# Changing an antibody against a nucleoside diphosphate kinase regulator

The target is the nucleoside diphosphate kinase regulator from the Parcubacteria group.

Target sequence: MNTIYITKNDYEKLMSLINEKSSYDEHDKNLLAELGRATIVASQEIPNDVITMNSLVIFSDTQSGNQLEYWLVFPEDADITQKKISIFSPIGCALLGYKIGDLIEVDIPGGKKKLKVEKILHQPEAEGNYE

Starting antibody Fv, numbered sequentially along each chain: VH: EVKLVESGGGLVKPGGSLKLSCAASGFTFSFSMMSWVRQTPEKRLEWVVSIIAKAYIFYLDSVKGRFTVSRDNARNILYLQMTSLRSEDTAMYFCARLGPYVPTEGEPFGVWGAGTSVTVSS VL: DVLMTQTPLSLPVSLGDQASISCRSSQTVSSNNRNSYLDWFLQKPGQSPKLLIYKASNRNSGVPDRFSGSGSGTDFTLKISRVEAEDLGVYYCFQYNFETSTFGGGTKLEIK

The two are predicted to dock like this:
Amino acid sequence: MNTIYITKNDYEKLMSLINEKSSYDEHDKNLLAELGRATIVASQEIPNDVITMNSLVIFSDTQSGNQLEYWLVFPEDADITQKKISIFSPIGCALLGYKIGDLIEVDIPGGKKKLKVEKILHQPEAEGNYE
Amino acid sequence: EVKLVESGGGLVKPGGSLKLSCAASGFTFSFSMMSWVRQTPEKRLEWVVSIIAKAYIFYLDSVKGRFTVSRDNARNILYLQMTSLRSEDTAMYFCARLGPYVPTEGEPFGVWGAGTSVTVSS
Amino acid sequence: DVLMTQTPLSLPVSLGDQASISCRSSQTVSSNNRNSYLDWFLQKPGQSPKLLIYKASNRNSGVPDRFSGSGSGTDFTLKISRVEAEDLGVYYCFQYNFETSTFGGGTKLEIK
């Protein structure tokens, strides 16, 4: 299982949200394990090919080749009709901190999926947004 | 500066209980993975438990069911409640901040307290 | 469980010698971008362990450049290019994973 790079700002916001949860499901536990061993960097130093919070990401199902495009967002901003998935969704929690070209395994209803990170169309930090 | 100060150690009979405390300062405690590590009289180091959030916890198998870690983020205190103590639990118990890693600027990690001694003996 | 085996258990040296300490894992150590989650600590007598090397090869702040770490997968090495008196003590490797974390048994660096 790979470990991740995360901005300090994203780490602190995520830990604040997680500390307020009353229970943790399997996806939460996997995210927490990743965060506990993450490499934390300043927002100005995160590589442009790493998925951060509020990034727009294209990834593909490695078996079908079908591509999906989603914004990775905090729960208060989630809106599937605008292709904004929560960090606490099964796919969302598997994406954070991975790089273009990485292969990711996700447990979803109906089984396991293998996803490949194809592109990051927007990364806030690459555009100078360090909030 | 990061400080970790353990307390609550002592002499206890087999089957007894102790509660250890670790007062933390100099870093953002509520965002940190905190750990208890023990050093046996033979000088072996043994990781005991880590806690990442209020209730996301990993234990050494031999202490599961007997030890309970908890944290008070408002007071910056890490606890270890030990029950059903055995002679093999005799060790110096350290509080430690072992992650997350910060390769550029940030709060120090890999920091240990001075430890508190636990002796389990008849 | 992941077993960490350090060799040698005792390493007698003269000051100024090069020293090399090995750490072998029973399973592949977790990694990110080829940086293994394997740390090295030094414990001097009467003191708590101090972090020397994190993620196999990164020196902690204030650690002299005569210390270097290397390795990946299951085999890791700590080298000291020129041993000084302040380097004497017991060296421990330490690995992280999801479920457990494991220390090696220690290597005592001591004067011949």

Every structure and binding outcome here is computed, and none is measured.

## Trial 1: phenylalanine in place of heavy Tyr56

Q: Heavy Tyr56 rests against target Lys29, Leu32 and Ala33 and hydrogen-bonds to the Lys29 backbone. What effect does phenylalanine in its place have?

A: A very unfavourable one: predicted binding suffers badly, and the template, the best design so far, keeps tyrosine. No reliable bound structure emerges. Phenylalanine lacks only the hydroxyl, which suggests that the hydrogen bond matters.

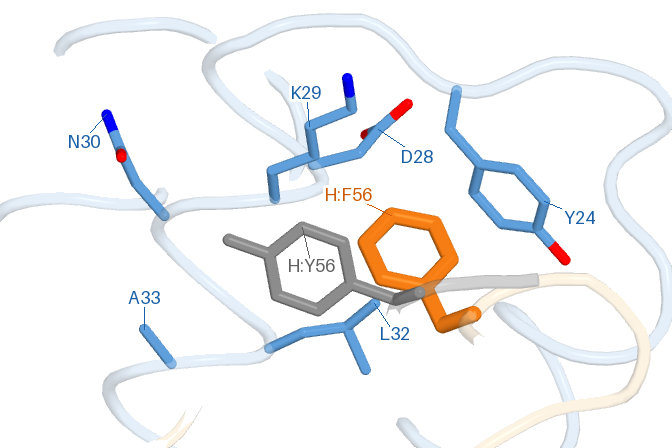
Phenylalanine (orange) in place of heavy Tyr56 (gray), with target residues including Lys29, Leu32 and Ala33 in blue. The close-ups each come from a single predicted structure, whose polar contacts are dashed; the text counts only contacts that most of the models share.

## Trial 2: phenylalanine in place of heavy Tyr101

Q: Heavy Tyr101 forms backbone-to-backbone hydrogen bonds with target Ala38 and Ile40. How does a phenylalanine variant compare with the template?

A: Its predicted affinity falls far short, and it cannot be placed confidently on the target. Backbone bonds need no hydroxyl, so these contacts don't explain the loss.

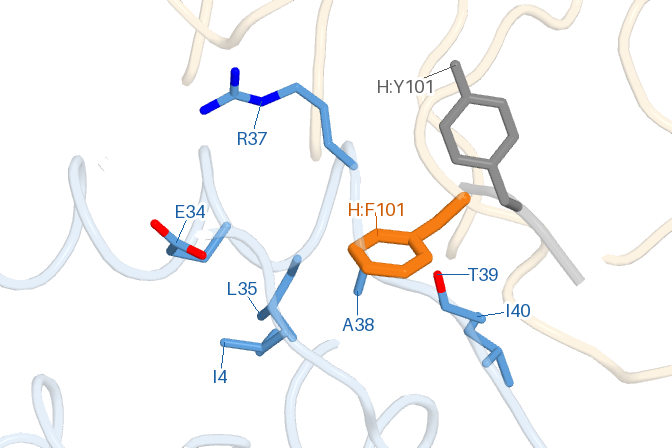
Phenylalanine in place of heavy Tyr101, overlaid on the template's pose near target Ala38, Thr39 and Ile40.

## Trial 3: asparagine in place of heavy Ser30

Q: The backbone of heavy Ser30 hydrogen-bonds to target Asn19. Does asparagine here do anything to binding?

A: Yes, it greatly weakens predicted binding and leaves the pose uncertain. A small side chain may suit this spot better.

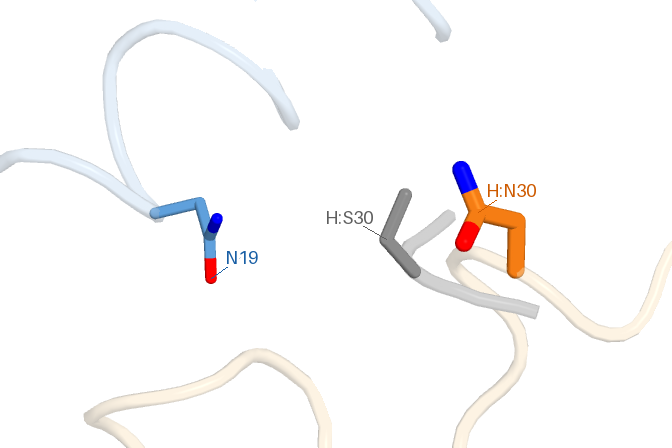
Asparagine in place of heavy Ser30, beside target Asn19.

## Trial 4: aspartate in place of light Asn33

Q: Light Asn33 only grazes target Lys99. With aspartate there, is binding tightened or loosened?

A: Tightened, by the look of the prediction, and the change joins the template. The aspartate makes no consistent target contact, and light Tyr96 loses its packing against target Arg37. A negative charge near target Lys99 may help, but the contacts don't establish that.

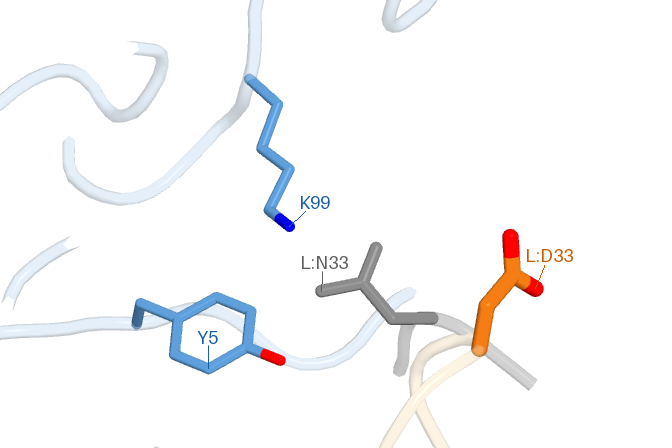
Aspartate in place of light Asn33, with target Tyr5 and Lys99.

## Trial 5: valine in place of heavy Thr104

Q: Heavy Thr104 just brushes target Ala42. Would valine make the binder better?

A: Probably not; it looks far worse in the prediction, with no dependable pose. Valine swaps a hydroxyl for a methyl, so polarity may matter, though such a faint contact hardly explains the drop.

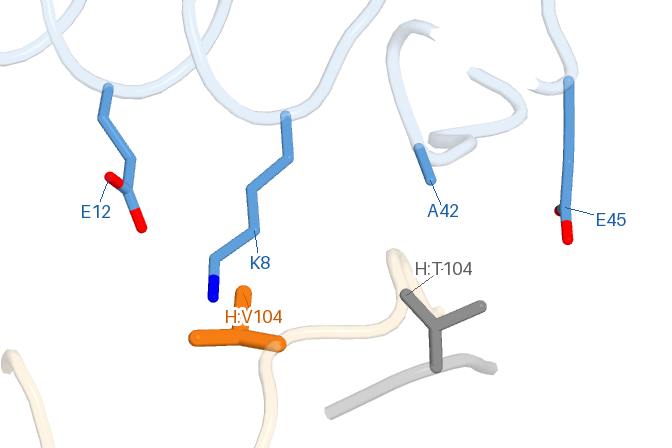
Valine in place of heavy Thr104, overlaid on the template's pose near target Lys8, Ala42 and Glu45.

## Trial 6: tyrosine in place of heavy Lys54

Q: Heavy Lys54 makes only glancing contact with target Asn19 and Tyr24. If I introduce tyrosine, does binding go down?

A: Yes, predicted binding drops steeply, and the antibody's placement becomes unclear. The lost charge or the rigid ring could be responsible; the contacts don't say which.

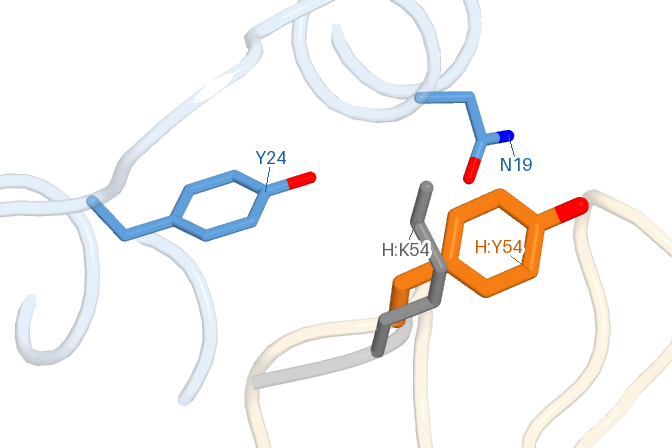
Tyrosine in place of heavy Lys54, with target Asn19 and Tyr24.

## Trial 7: leucine in place of heavy Ala53

Q: Heavy Ala53 sits against target Leu32. How would you characterise the effect of leucine here?

A: Strongly unfavourable: modelled binding suffers, and no convincing complex forms. Leucine is chemically suited to a nonpolar neighbour, so the likelier problem is lack of room.

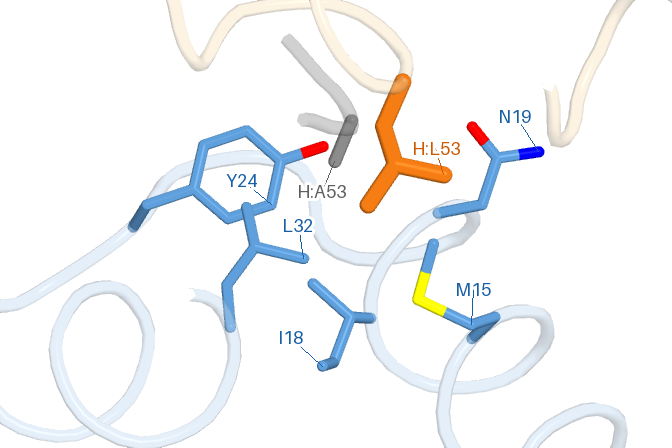
Leucine in place of heavy Ala53, among target Met15, Ile18, Tyr24 and Leu32.

## Trial 8: phenylalanine in place of light Asn32

Q: In the template, light Asn32 lies against target Tyr5 and hydrogen-bonds to it. How does a phenylalanine variant compare?

A: It falls well below the template in computed affinity, with no trustworthy pose. The ring is bulkier and cannot replace the amide's hydrogen bond, and either difference could account for the large loss.

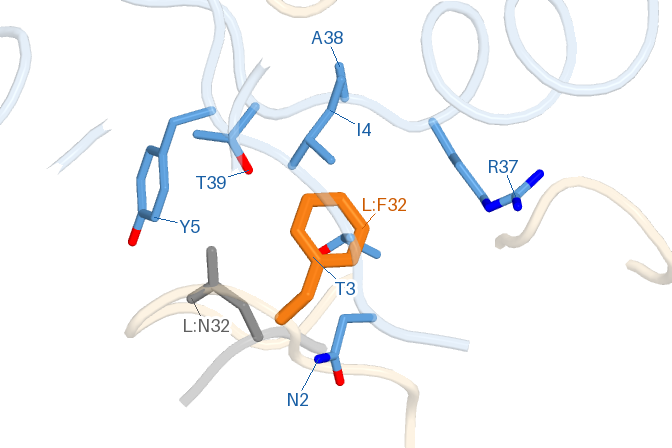
Phenylalanine in place of light Asn32, overlaid on the template's pose near target Thr3, Tyr5 and Thr39.

## Trial 9: glutamine in place of heavy Pro103

Q: Heavy Pro103 scarcely reaches target Ile40. Does glutamine make any difference?

A: Yes, it strengthens predicted binding, and the template takes it alongside light Asp33. Glutamine lies against target Thr39 and Val41 and forms a backbone-to-backbone hydrogen bond with Ile40. Next door, heavy Thr104 gains contact with target Lys8, Val41 and Ala42. Replacing proline frees the backbone and supplies an amide hydrogen, which plausibly helps the loop pair with this target strand.

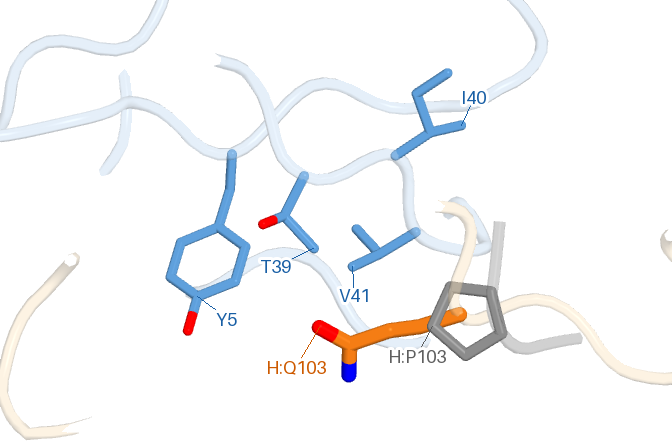
Glutamine in place of heavy Pro103, beside target Thr39, Ile40 and Val41.

## Trial 10: phenylalanine in place of heavy Ser30

Q: Heavy Ser30 still bonds to target Asn19 through its backbone. Does phenylalanine tighten or loosen binding?

A: It loosens it, according to the prediction, so serine stays. The ring meets target Ser16 and Asn19, but the hydrogen bond disappears. Heavy Phe31, Ile52 and Ala53 lose contact with target Ser16, Leu32 and Tyr24, respectively, while light Asn32 and Asn35 gain hydrogen bonds to target Thr3 and Tyr5. As with asparagine, extra bulk may unsettle the heavy-chain loops.

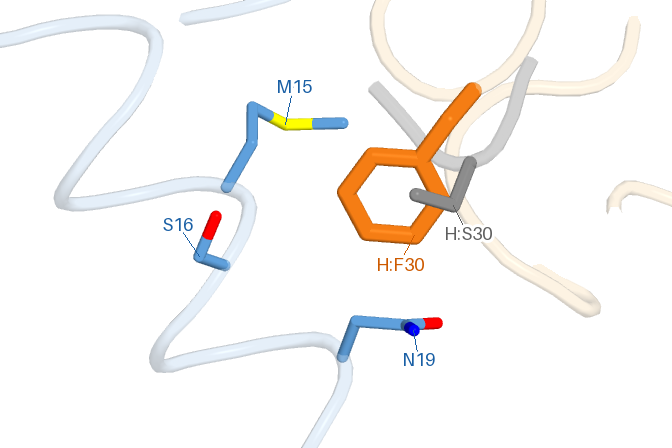
Phenylalanine in place of heavy Ser30, with target Met15, Ser16 and Asn19.

## Trial 11: tyrosine in place of heavy Phe31

Q: Heavy Phe31 covers Glu12, Met15 and Ser16 on a target helix, and its backbone hydrogen-bonds to target Tyr11. Would tyrosine improve the binder?

A: Probably not; predicted binding looks about unchanged, and the template keeps phenylalanine. Tyrosine makes the same contacts, suggesting that the hydroxyl is tolerated but adds little.

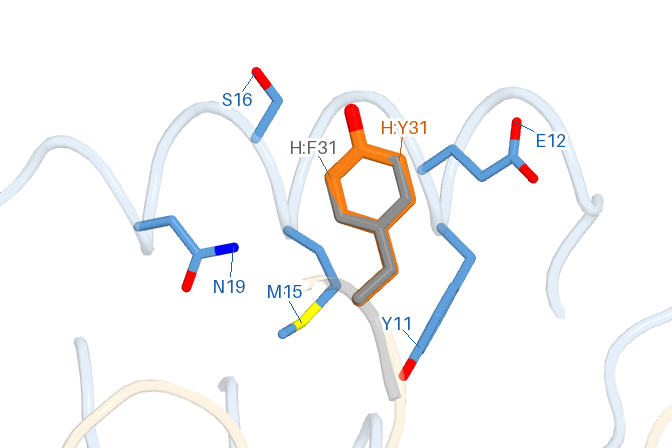
Tyrosine in place of heavy Phe31, with target Tyr11, Glu12, Met15 and Ser16.

## Trial 12: tryptophan in place of heavy Gln103

Q: Heavy Gln103 touches target Thr39 and Val41 and pairs with the Ile40 backbone. If I put tryptophan there, does binding go down?

A: Yes, computed binding drops, so glutamine stays. Tryptophan keeps the Ile40 bond and the Val41 contact but loses Thr39, while light Ser31 gains backbone bonds with target Met1 and Thr3. A slim, flexible side chain probably fits along this strand better than a broad ring.

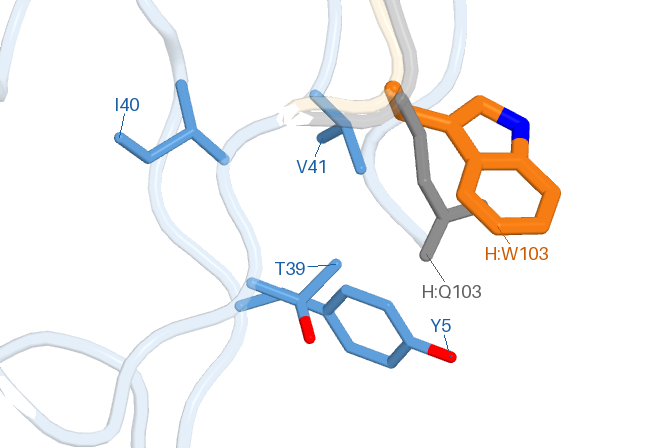
Tryptophan in place of heavy Gln103, beside target Thr39, Ile40 and Val41.

## Trial 13: phenylalanine in place of light Tyr37

Q: Light Tyr37 leans on target Thr3 and Arg37 and hydrogen-bonds to Thr39 and the Arg37 backbone. What is the effect of phenylalanine?

A: Neutral: predicted binding is essentially unaltered, and the template keeps tyrosine. Only the Thr3 contact survives. The lost hydrogen bonds may be worth little more than those the same groups can make with water.

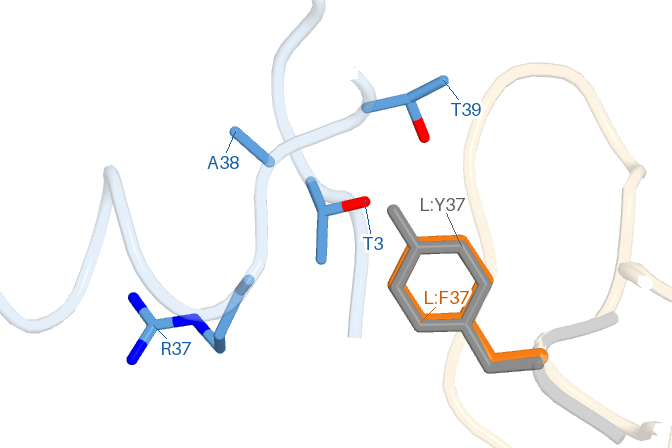
Phenylalanine in place of light Tyr37, with target Thr3, Arg37 and Thr39.

## Trial 14: leucine in place of heavy Ile52

Q: Heavy Ile52 nestles against target Met15 and Leu32. How does a leucine variant compare with the template?

A: It outperforms it in predicted affinity and becomes the new template. Leucine keeps those contacts and also reaches target Leu35, although heavy Ala53 loses target Tyr24 and light Phe98 loses target Ala33. Branching farther from the backbone probably fits this nonpolar patch better.

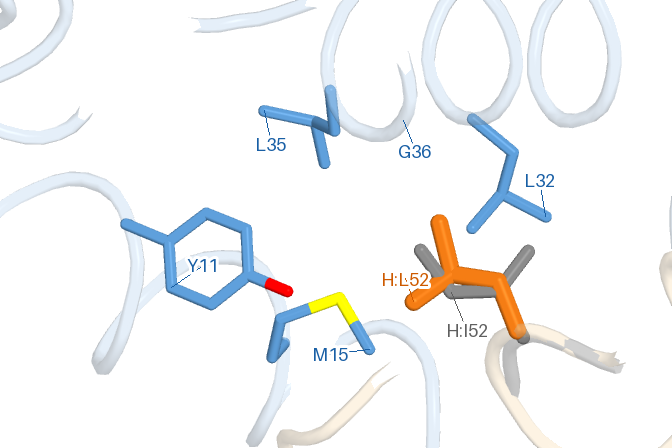
Leucine in place of heavy Ile52, among target Met15, Leu32 and Leu35.

## The resulting design

The best design combines light Asp33, heavy Gln103 and heavy Leu52: VH: EVKLVESGGGLVKPGGSLKLSCAASGFTFSFSMMSWVRQTPEKRLEWVVSILAKAYIFYLDSVKGRFTVSRDNARNILYLQMTSLRSEDTAMYFCARLGPYVQTEGEPFGVWGAGTSVTVSS VL: DVLMTQTPLSLPVSLGDQASISCRSSQTVSSNDRNSYLDWFLQKPGQSPKLLIYKASNRNSGVPDRFSGSGSGTDFTLKISRVEAEDLGVYYCFQYNFETSTFGGGTKLEIK

It is predicted to bind far better than the starting antibody, with a confidently modelled interface. In this structure, light Asp33 forms a salt bridge with target Lys99 and a hydrogen bond to target Tyr5, neither of which is steady when the change first enters.

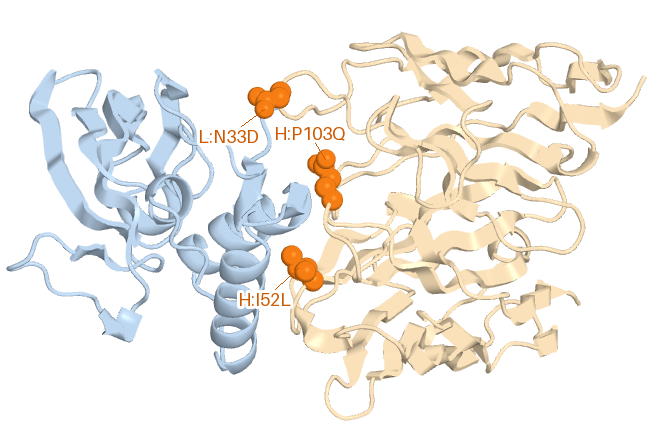
The whole final complex, with the target pale blue, the antibody pale orange and the changed side chains as orange spheres.

## What this target wants from a binder

On the target's helices, the predictions favour closely fitted nonpolar side chains: leucine at heavy 52 against target Met15, Leu32 and Leu35, a small alanine at heavy 53, and phenylalanine or tyrosine at heavy 31. Heavy 56 does better with tyrosine's hydroxyl.

Along the target strand from Thr39 to Val41, they favour backbone pairing through heavy Tyr101 and Gln103, with glutamine preferred to proline or tryptophan. Near target Tyr5 and Lys99, they favour polar residues, namely light Asn32 and Asp33. The hydroxyl of light Tyr37 appears dispensable.

The predictions argue against adding bulk at heavy 30, heavy 53 or light 32, trading heavy Lys54 for tyrosine, and removing the hydroxyls of heavy Tyr101 or Thr104. Even a residue that makes little contact with this target can be costly to change.